# Nanobody swaps against a DUF4160 domain-containing protein

The target was a DUF4160 domain-containing protein from Phycisphaerae: MPVVFRVGSLVFYFYSNEGNEPPHIHVRKGKGENESVGKWWLADGSSVFAEGFTNAELRTIRSTVLTRRQELIDAWNTHFSN

Starting nanobody, numbered sequentially along the chain: QVQLVETGGGLVQPGGSLKLSCAASGSTSSIYSMGWYRQAPGKQRELVATMIGDRPIISEDSVKGRFTISRDNAKNTVYLQMNSLKPEDTAVYYCNALDIGRRVYDYWGQGTQVTVSS

Predicted complex (target, then binder):
Amino acid sequence: MPVVFRVGSLVFYFYSNEGNEPPHIHVRKGKGENESVGKWWLADGSSVFAEGFTNAELRTIRSTVLTRRQELIDAWNTHFSN
Amino acid sequence: QVQLVETGGGLVQPGGSLKLSCAASGSTSSIYSMGWYRQAPGKQRELVATMIGDRPIISEDSVKGRFTISRDNAKNTVYLQMNSLKPEDTAVYYCNALDIGRRVYDYWGQGTQVTVSS
């Protein structure tokens, strides 16, 4: 599954099979029992779900989705669109 | 292609109101969201409000209760009603449309200046 970029310990990535959904990004931190995971819409930076993140991490994720929106759109098009 | 035309900006006194309009034209059938961002001098562009389908999204507590977004589907137009305007609302307001056709495209208007000053 393609990683788009990292912000500190936060990994921003896509799943290969979600190209028919509205544009979004998955974010994870850690592994195993301590893994944090979530999904955000690019249109408004709202979460579909978010588990295990601190409030500071959630603010960083939303800010990142909104401020690096064009980078995320370009990566989405490269991965899913022709 | 989608073209966005903003109108409604201007100079207004604190406490005043403005209504911004953004009309979309061209190939508009796959527009997913339409809304408003703003950029004050020296600041990053920030989301103010957007419509996703019939759902209005207001981004910041600082505008909540003062700004309302609405749309007219027959005209492919979104409106931003701005009430109780404050000097900190001074910015260039940009219309944005996210088109999710075969490729995802982010369309931006040229911007309209809103200035809140005595």
């Amino acid at each position: 599954m393609p990683v788009v970029f990292r912000v500190g310990s936060l990994v921003f990535y896509f799943y290969s099979n979600e190209g028919n959904e509205p544009p979004h990004i998955h974010v994870r931190k850690g592994k195993g029992e301590n893994e944090s995971v979530g999904k955000w819409w690019l249109a408004d930076g709202s979460s579909v779900f978010a588990e295990g993140f601190t409030n500071a991490e959630l603010r960083t994720i939303r800010s990142t989705v909104l401020t690096r929106r064009q980078e995320l759109i370009d990566a989405w098009n490269t991965h899913f669109s022709n | 292609q989608v073209q966005l035309v903003e109108t409604g900006g201007g100079l207004v006194q604190p406490g005043g109101s403005l209504k911004l309009s953004c009309a979309a034209s061209g190939s508009t059938s796959s527009i997913y969201s339409m809304g408003w961002y703003r950029q004050a001098p020296g600041k990053q562009r920030e989301l103010v409000a957007t419509m996703i389908g019939d759902r209005p999204i207001i981004s910041e507590d600082s505008v909540k209760g003062r700004f309302t977004i609405s749309r007219d589907n027959a005209k492919n137009t979104v409106y931003l009603q701005m009430n109780s305007l404050k000097p900190e609302d001074t910015a260039v307001y940009y219309c944005n449309a996210l088109d999710i056709g075969r490729r995802v495209y982010d369309y931006w208007g040229q911007g309209t200046q809103v200035t809140v000053s005595s």

Every structure and effect here came from comparing computer predictions, and none was measured.

## CDR3 and the Arg69 helix

Against the target, the D99A plus D106L design was predicted to perform better than the starting nanobody. In CDR3, Asp106 had formed a salt bridge with the target's Arg69 and touched Ile73. Leu106 gave up the charge pair but lay against Arg69, Gln70 and Ile73, while the binder's Tyr37 also settled against Arg69. The carbon stems of arginine and glutamine can make a good seat for leucine. Position 99 made no steady contact either way, though its share of the gain could not be separated. This design became the template.

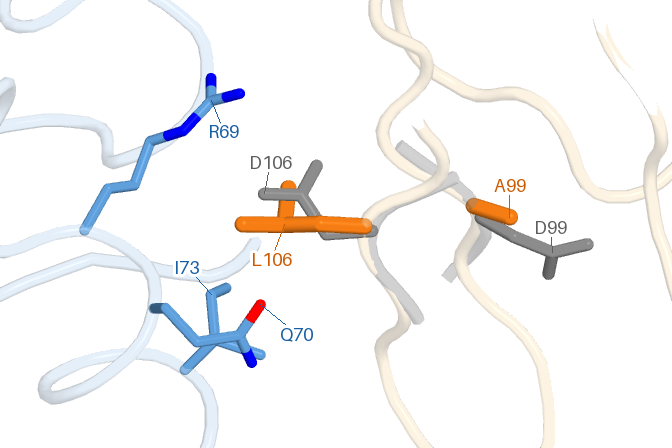
D106L and D99A with target Arg69, Gln70 and Ile73, with old side chains gray, new ones orange and target residues blue. Only one of the repeated predictions is pictured each time, with dashes for its possible hydrogen bonds; only those that persist from model to model count as bonds in the text.

## CDR1 and the CDR3 side chains

Introduced together into CDR1, Y32I and S33E were a large predicted setback for binding. Tyr32 had rested on the target's loop residues Pro22 and Ala43, and Ser33 had only grazed Ala43. The new design could not be placed reliably. Losing the ring or adding an acid near the target's Asp44 could each have been responsible.

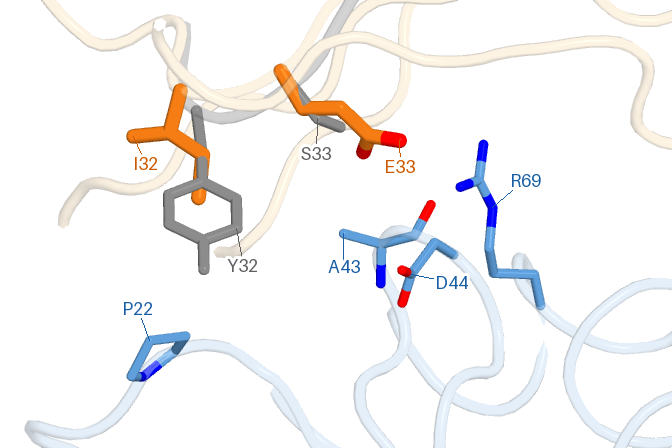
Y32I and S33E laid onto the earlier pose, with target Pro22, Ala43, Asp44 and Arg69.

With N96Q in CDR3, binding was expected to decrease relative to the template. Gln96 kept the hydrogen bond that Asn96 had made to the target's Arg69, but the binder's Leu47 lost Leu66 and its Ser59 lost a hydrogen bond to Arg62. The extra methylene may have nudged the nanobody away from that stretch of helix.

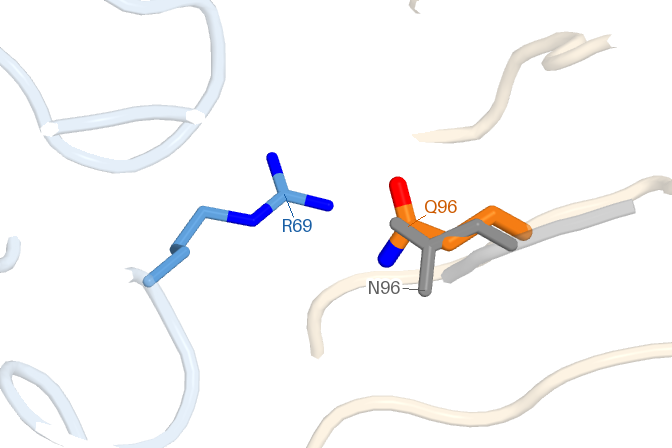
N96Q with target Arg69.

Next came S33W, a modelled loss in affinity. Trp33 pressed on the target's Ala43 more fully than serine had, but three other binder contacts disappeared: Tyr32 with Ala43, Leu47 with Leu66, and Ile52 with Asp44. The bulky indole probably made room at its neighbours' expense.

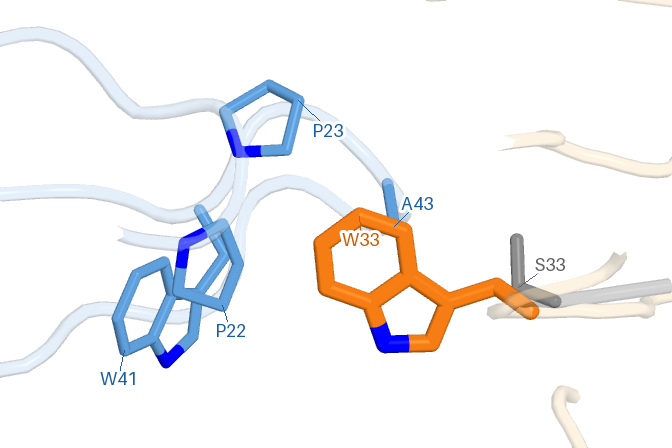
S33W with target Pro22, Pro23, Trp41 and Ala43.

Take L98Y with L106G: the pair was predicted to hurt binding badly. Leu98 had touched the target's Ala43, and Leu106 had covered Arg69, Gln70 and Ile73. No dependable complex emerged. Glycine left nothing to cover the helix, and tyrosine may have crowded position 98.

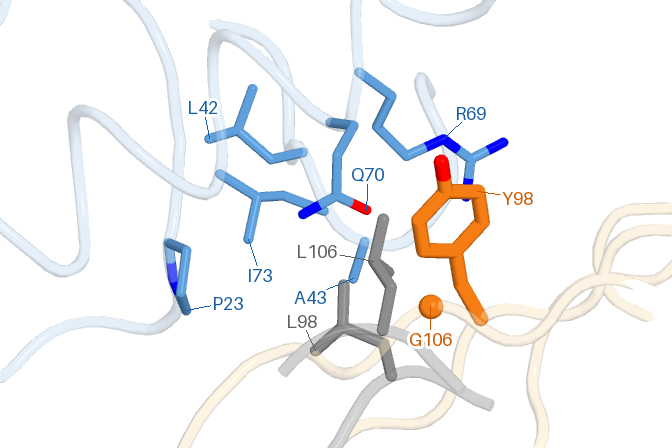
L98Y and L106G with target Pro23, Leu42, Ala43, Arg69, Gln70 and Ile73.

On its own, Y32L performed far worse than the template in the predictions, leaving the binding position uncertain. Leucine is hydrophobic, so greasiness alone was apparently not enough against the target's Pro22 and Ala43. Aromatic rings stack well on proline, which a branched side chain cannot imitate.

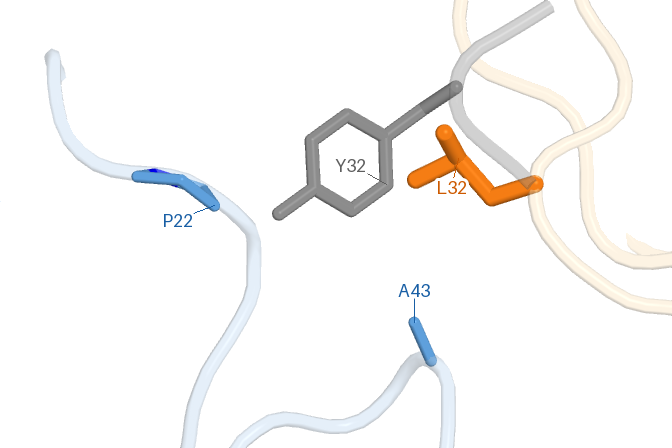
Y32L with target Pro22 and Ala43.

## CDR2 and the length of CDR3

Together, I57V and L106I were a neutral change for predicted binding, so the template stayed. In CDR2, Val57 touched the target's Asp44 as isoleucine had, and Ile106 kept all of leucine's helix partners. Both conservative swaps seemed to be tolerated.

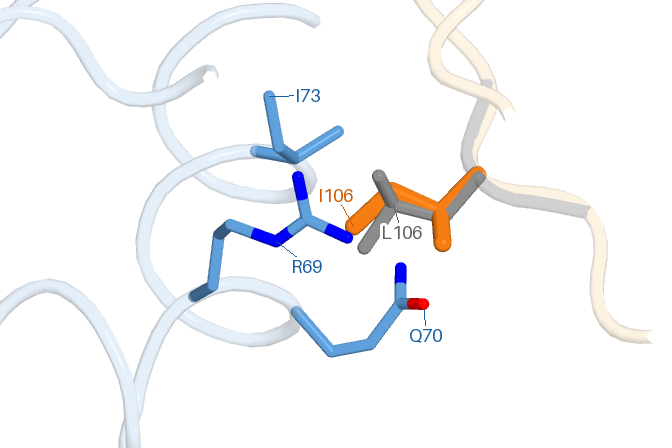
L106I with target Arg69, Gln70 and Ile73.

Once L98F and V104I were added, binding was expected to fall sharply. Phe98 reached beyond the target's Ala43 to Pro23, Leu42, Arg69 and Ile73. Ile104 retained valine's contacts with Pro23, Ile73 and Trp76, and its backbone hydrogen bond to Asn77. The only loss was the binder's Tyr37 leaning on Arg69, so the contacts did not explain such a drop. Overfilling was one possibility, since both side chains grew.

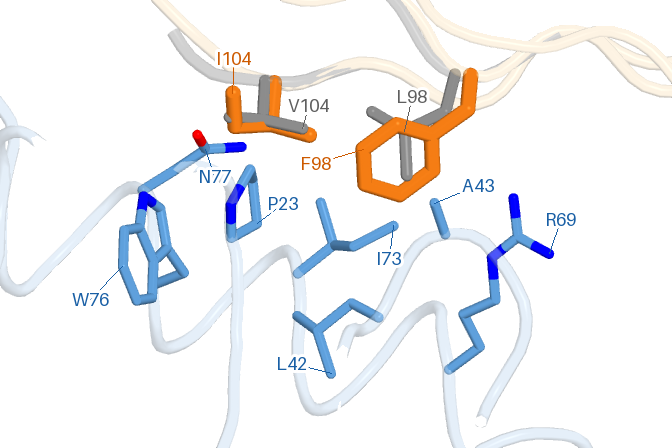
L98F and V104I with target Pro23, Leu42, Ala43, Arg69, Ile73, Trp76 and Asn77.

The L98S plus L106F design showed a large computed loss in affinity and no trustworthy pose. Serine offered less nonpolar surface to the target's Ala43, while phenylalanine put a rigid ring where leucine had fitted the helix. Either could have done the damage.

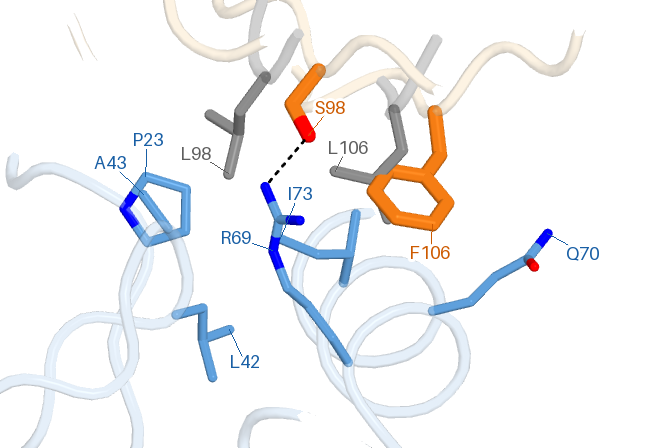
L106F and L98S with target Pro23, Leu42, Ala43, Arg69, Gln70 and Ile73.

Consider R103H with L106V, which was also predicted to hurt binding greatly. The binder's Arg103 had lain along the target's Asn77, and Leu106 had spanned Arg69 to Ile73. Both replacements were shorter and may have fallen short of those partners, but the docking was too uncertain to tell.

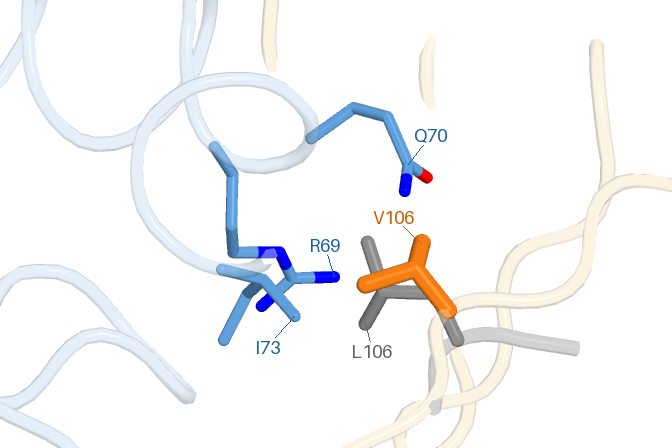
L106V with target Arg69, Gln70 and Ile73.

Against the target, I52L with L106F was modelled as far worse than the template, again without a credible placement. Ile52 in CDR2 had touched the target's Asp44. Its swap only moved a branch, which made the ring at 106 the likelier suspect, though neither was tested alone.

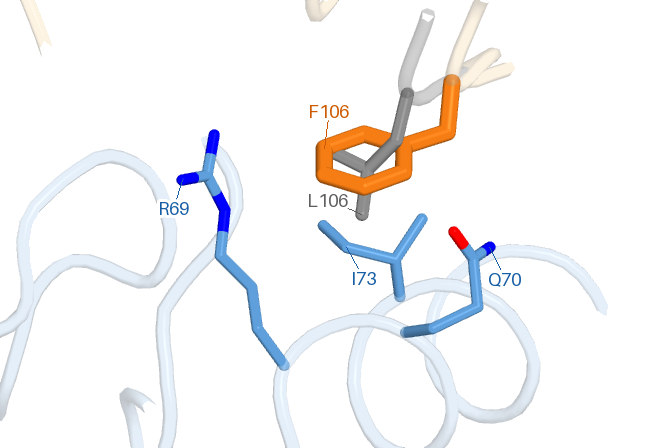
L106F with target Arg69, Gln70 and Ile73.

Introducing L98R and R103N was a severe setback for predicted binding, and no clear binding mode remained. Leu98 and Arg103 had contacted the target's Ala43 and Asn77, respectively. Arginine at 98 would have put a positive charge among nonpolar residues and near the target's Arg69, a plausible mismatch.

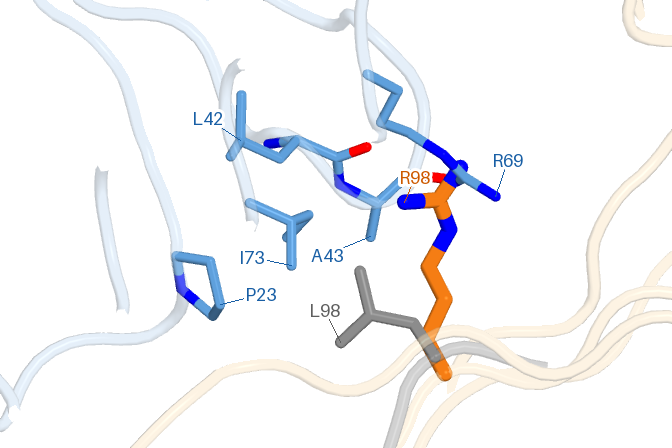
L98R laid onto the earlier pose, with target Pro23, Leu42, Ala43, Arg69 and Ile73.

## Around the target's Asp44, Pro23 and Asn77

With I57K and R103L, binding was expected to increase, and this design became the template. Ile57 had merely touched the target's Asp44, whereas Lys57 formed a salt bridge with it. Leu103 lay against Asn77 as arginine had. The binder's Thr50 replaced Ile52 on Asp44, while Tyr37 stopped leaning on Arg69 and Ser59 lost its bond to Arg62. The new charge pair was the most obvious explanation, although Leu103 may have contributed.

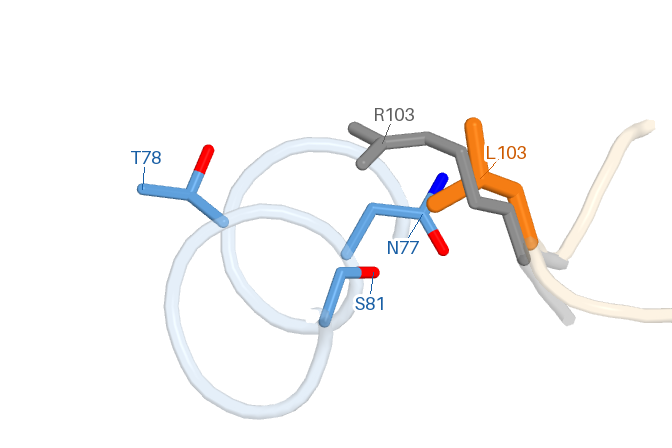
R103L with target Asn77, Thr78 and Ser81.

For I100E with L106Y, the calculation gave a large loss in affinity and an unresolved pose. Ile100 had supplied a hydrophobic contact to the target's Pro23. Glutamate would suit that poorly, especially near the target's Glu21, and tyrosine again brought a ring to 106.

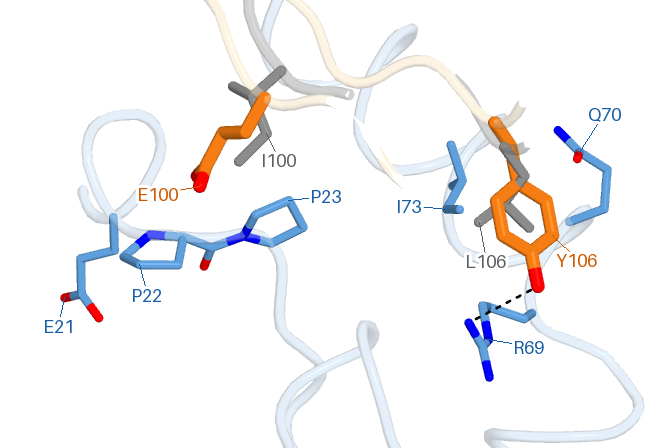
L106Y and I100E with target Glu21, Pro22, Pro23, Arg69, Gln70 and Ile73.

Now for L103R with L106Y: it was predicted to weaken binding greatly, with no convincing complex. Arg103 had sat against the target's Asn77 in earlier templates that docked well. Suspicion therefore fell mainly on Tyr106, perhaps too bulky for leucine's place on the helix.

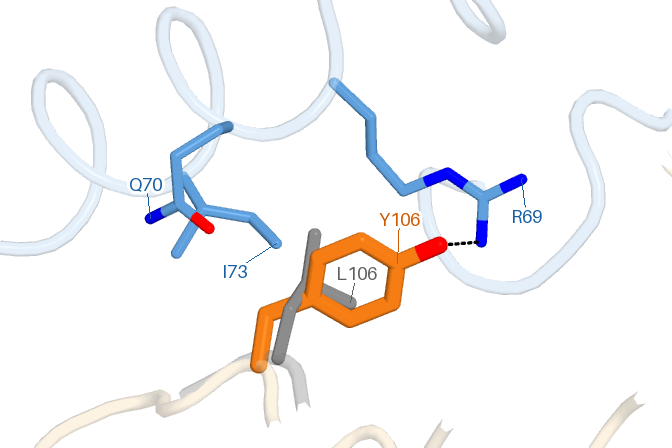
L106Y with target Arg69, Gln70 and Ile73.

The single swap L98M was predicted to outperform the template and was carried forward. Leu98 had touched only the target's Ala43, while Met98 also reached Pro23, Leu42 and Ile73, linking the loops to the helix. Phenylalanine had reached these too, so reach alone was probably not the reason. Methionine's slim, flexible chain likely filled the space with less strain.

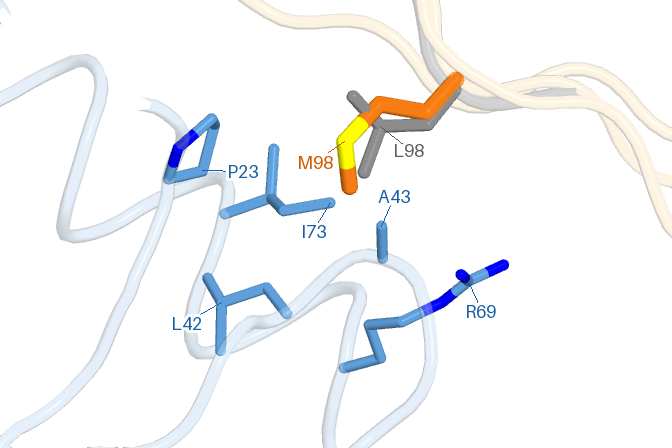
L98M with target Pro23, Leu42, Ala43, Arg69 and Ile73.

## Tyr32 and the CDR3 flank

Introduced into this template, Y32M and L103R were a major setback for modelled binding. Met32 only brushed the target's Pro22 and Ala43, where tyrosine had sat firmly, and Arg103 kept the Asn77 contact. The binder's Ile52 regained Asp44, but Met98 lost Ile73. This fitted a need for a ring at 32, though the reversal at 103 may have added to the loss.

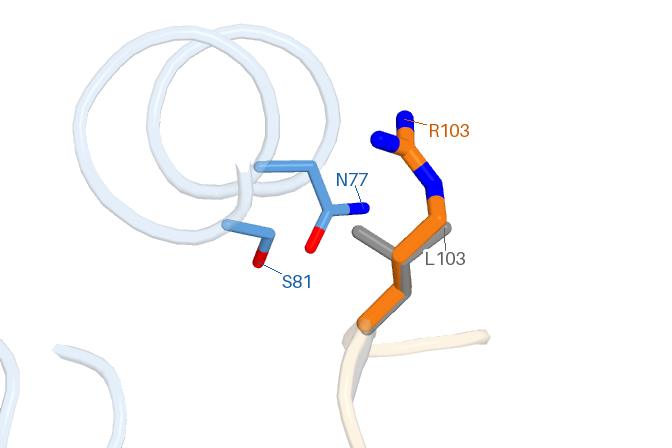
L103R with target Asn77 and Ser81.

Once Y32F and L106V were combined, binding was expected to decrease relative to the template. Phe32 preserved tyrosine's contacts with the target's Pro22 and Ala43, while Val106 held only Ile73 and lost Arg69 and Gln70. The shorter side chain was the visible weakness, but the missing hydroxyl could also have mattered.

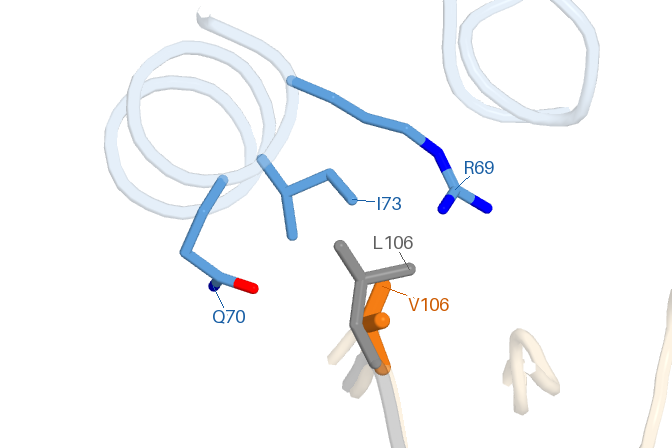
L106V with target Arg69, Gln70 and Ile73.

## What this target wants from a binder

The best design carried I57K, L98M, D99A, R103L and D106L. It had a confidently modelled interface and was predicted to bind far better than the starting nanobody.

Its sequence: QVQLVETGGGLVQPGGSLKLSCAASGSTSSIYSMGWYRQAPGKQRELVATMIGDRPKISEDSVKGRFTISRDNAKNTVYLQMNSLKPEDTAVYYCNAMAIGRLVYLYWGQGTQVTVSS

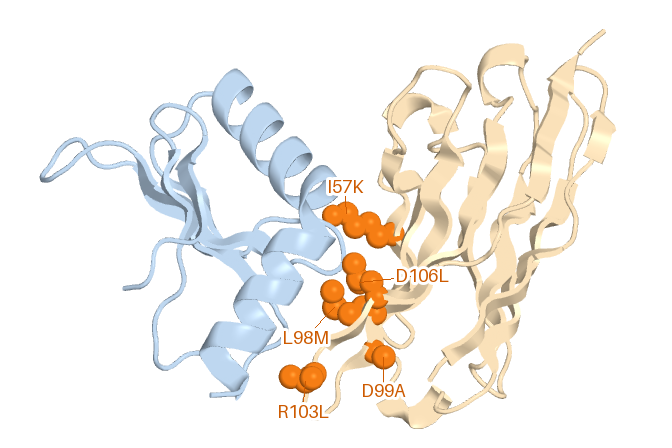
The whole final complex, with the target pale blue, the binder pale orange and the changed side chains as orange spheres.

The predictions favored a largely hydrophobic CDR3 with closely fitted side chains. That meant flexible methionine at 98 between the target's loops and Ile73, and leucine or isoleucine at 106 across Arg69, Gln70 and Ile73. The binder's Ile100 and Val104 covered Pro23, with Leu103 and the backbone of 104 meeting Asn77. In CDR1, the predictions favored tyrosine at 32 against Pro22 and Ala43, with a small serine beside it.

The favored polar contacts were hydrogen bonds from the binder's Tyr37 and Asn96 to Arg69, and a salt bridge from Lys57 to Asp44, which Leu47 and Thr50 also touched.

The clearest things to avoid, each tested alone, were leucine at 32, tryptophan at 33 and glutamine at 96. Paired swaps also argued, less directly, against other non-aromatic residues at 32, rings or polar side chains at 98, acids at 33 or 100, and aromatic or undersized residues at 106.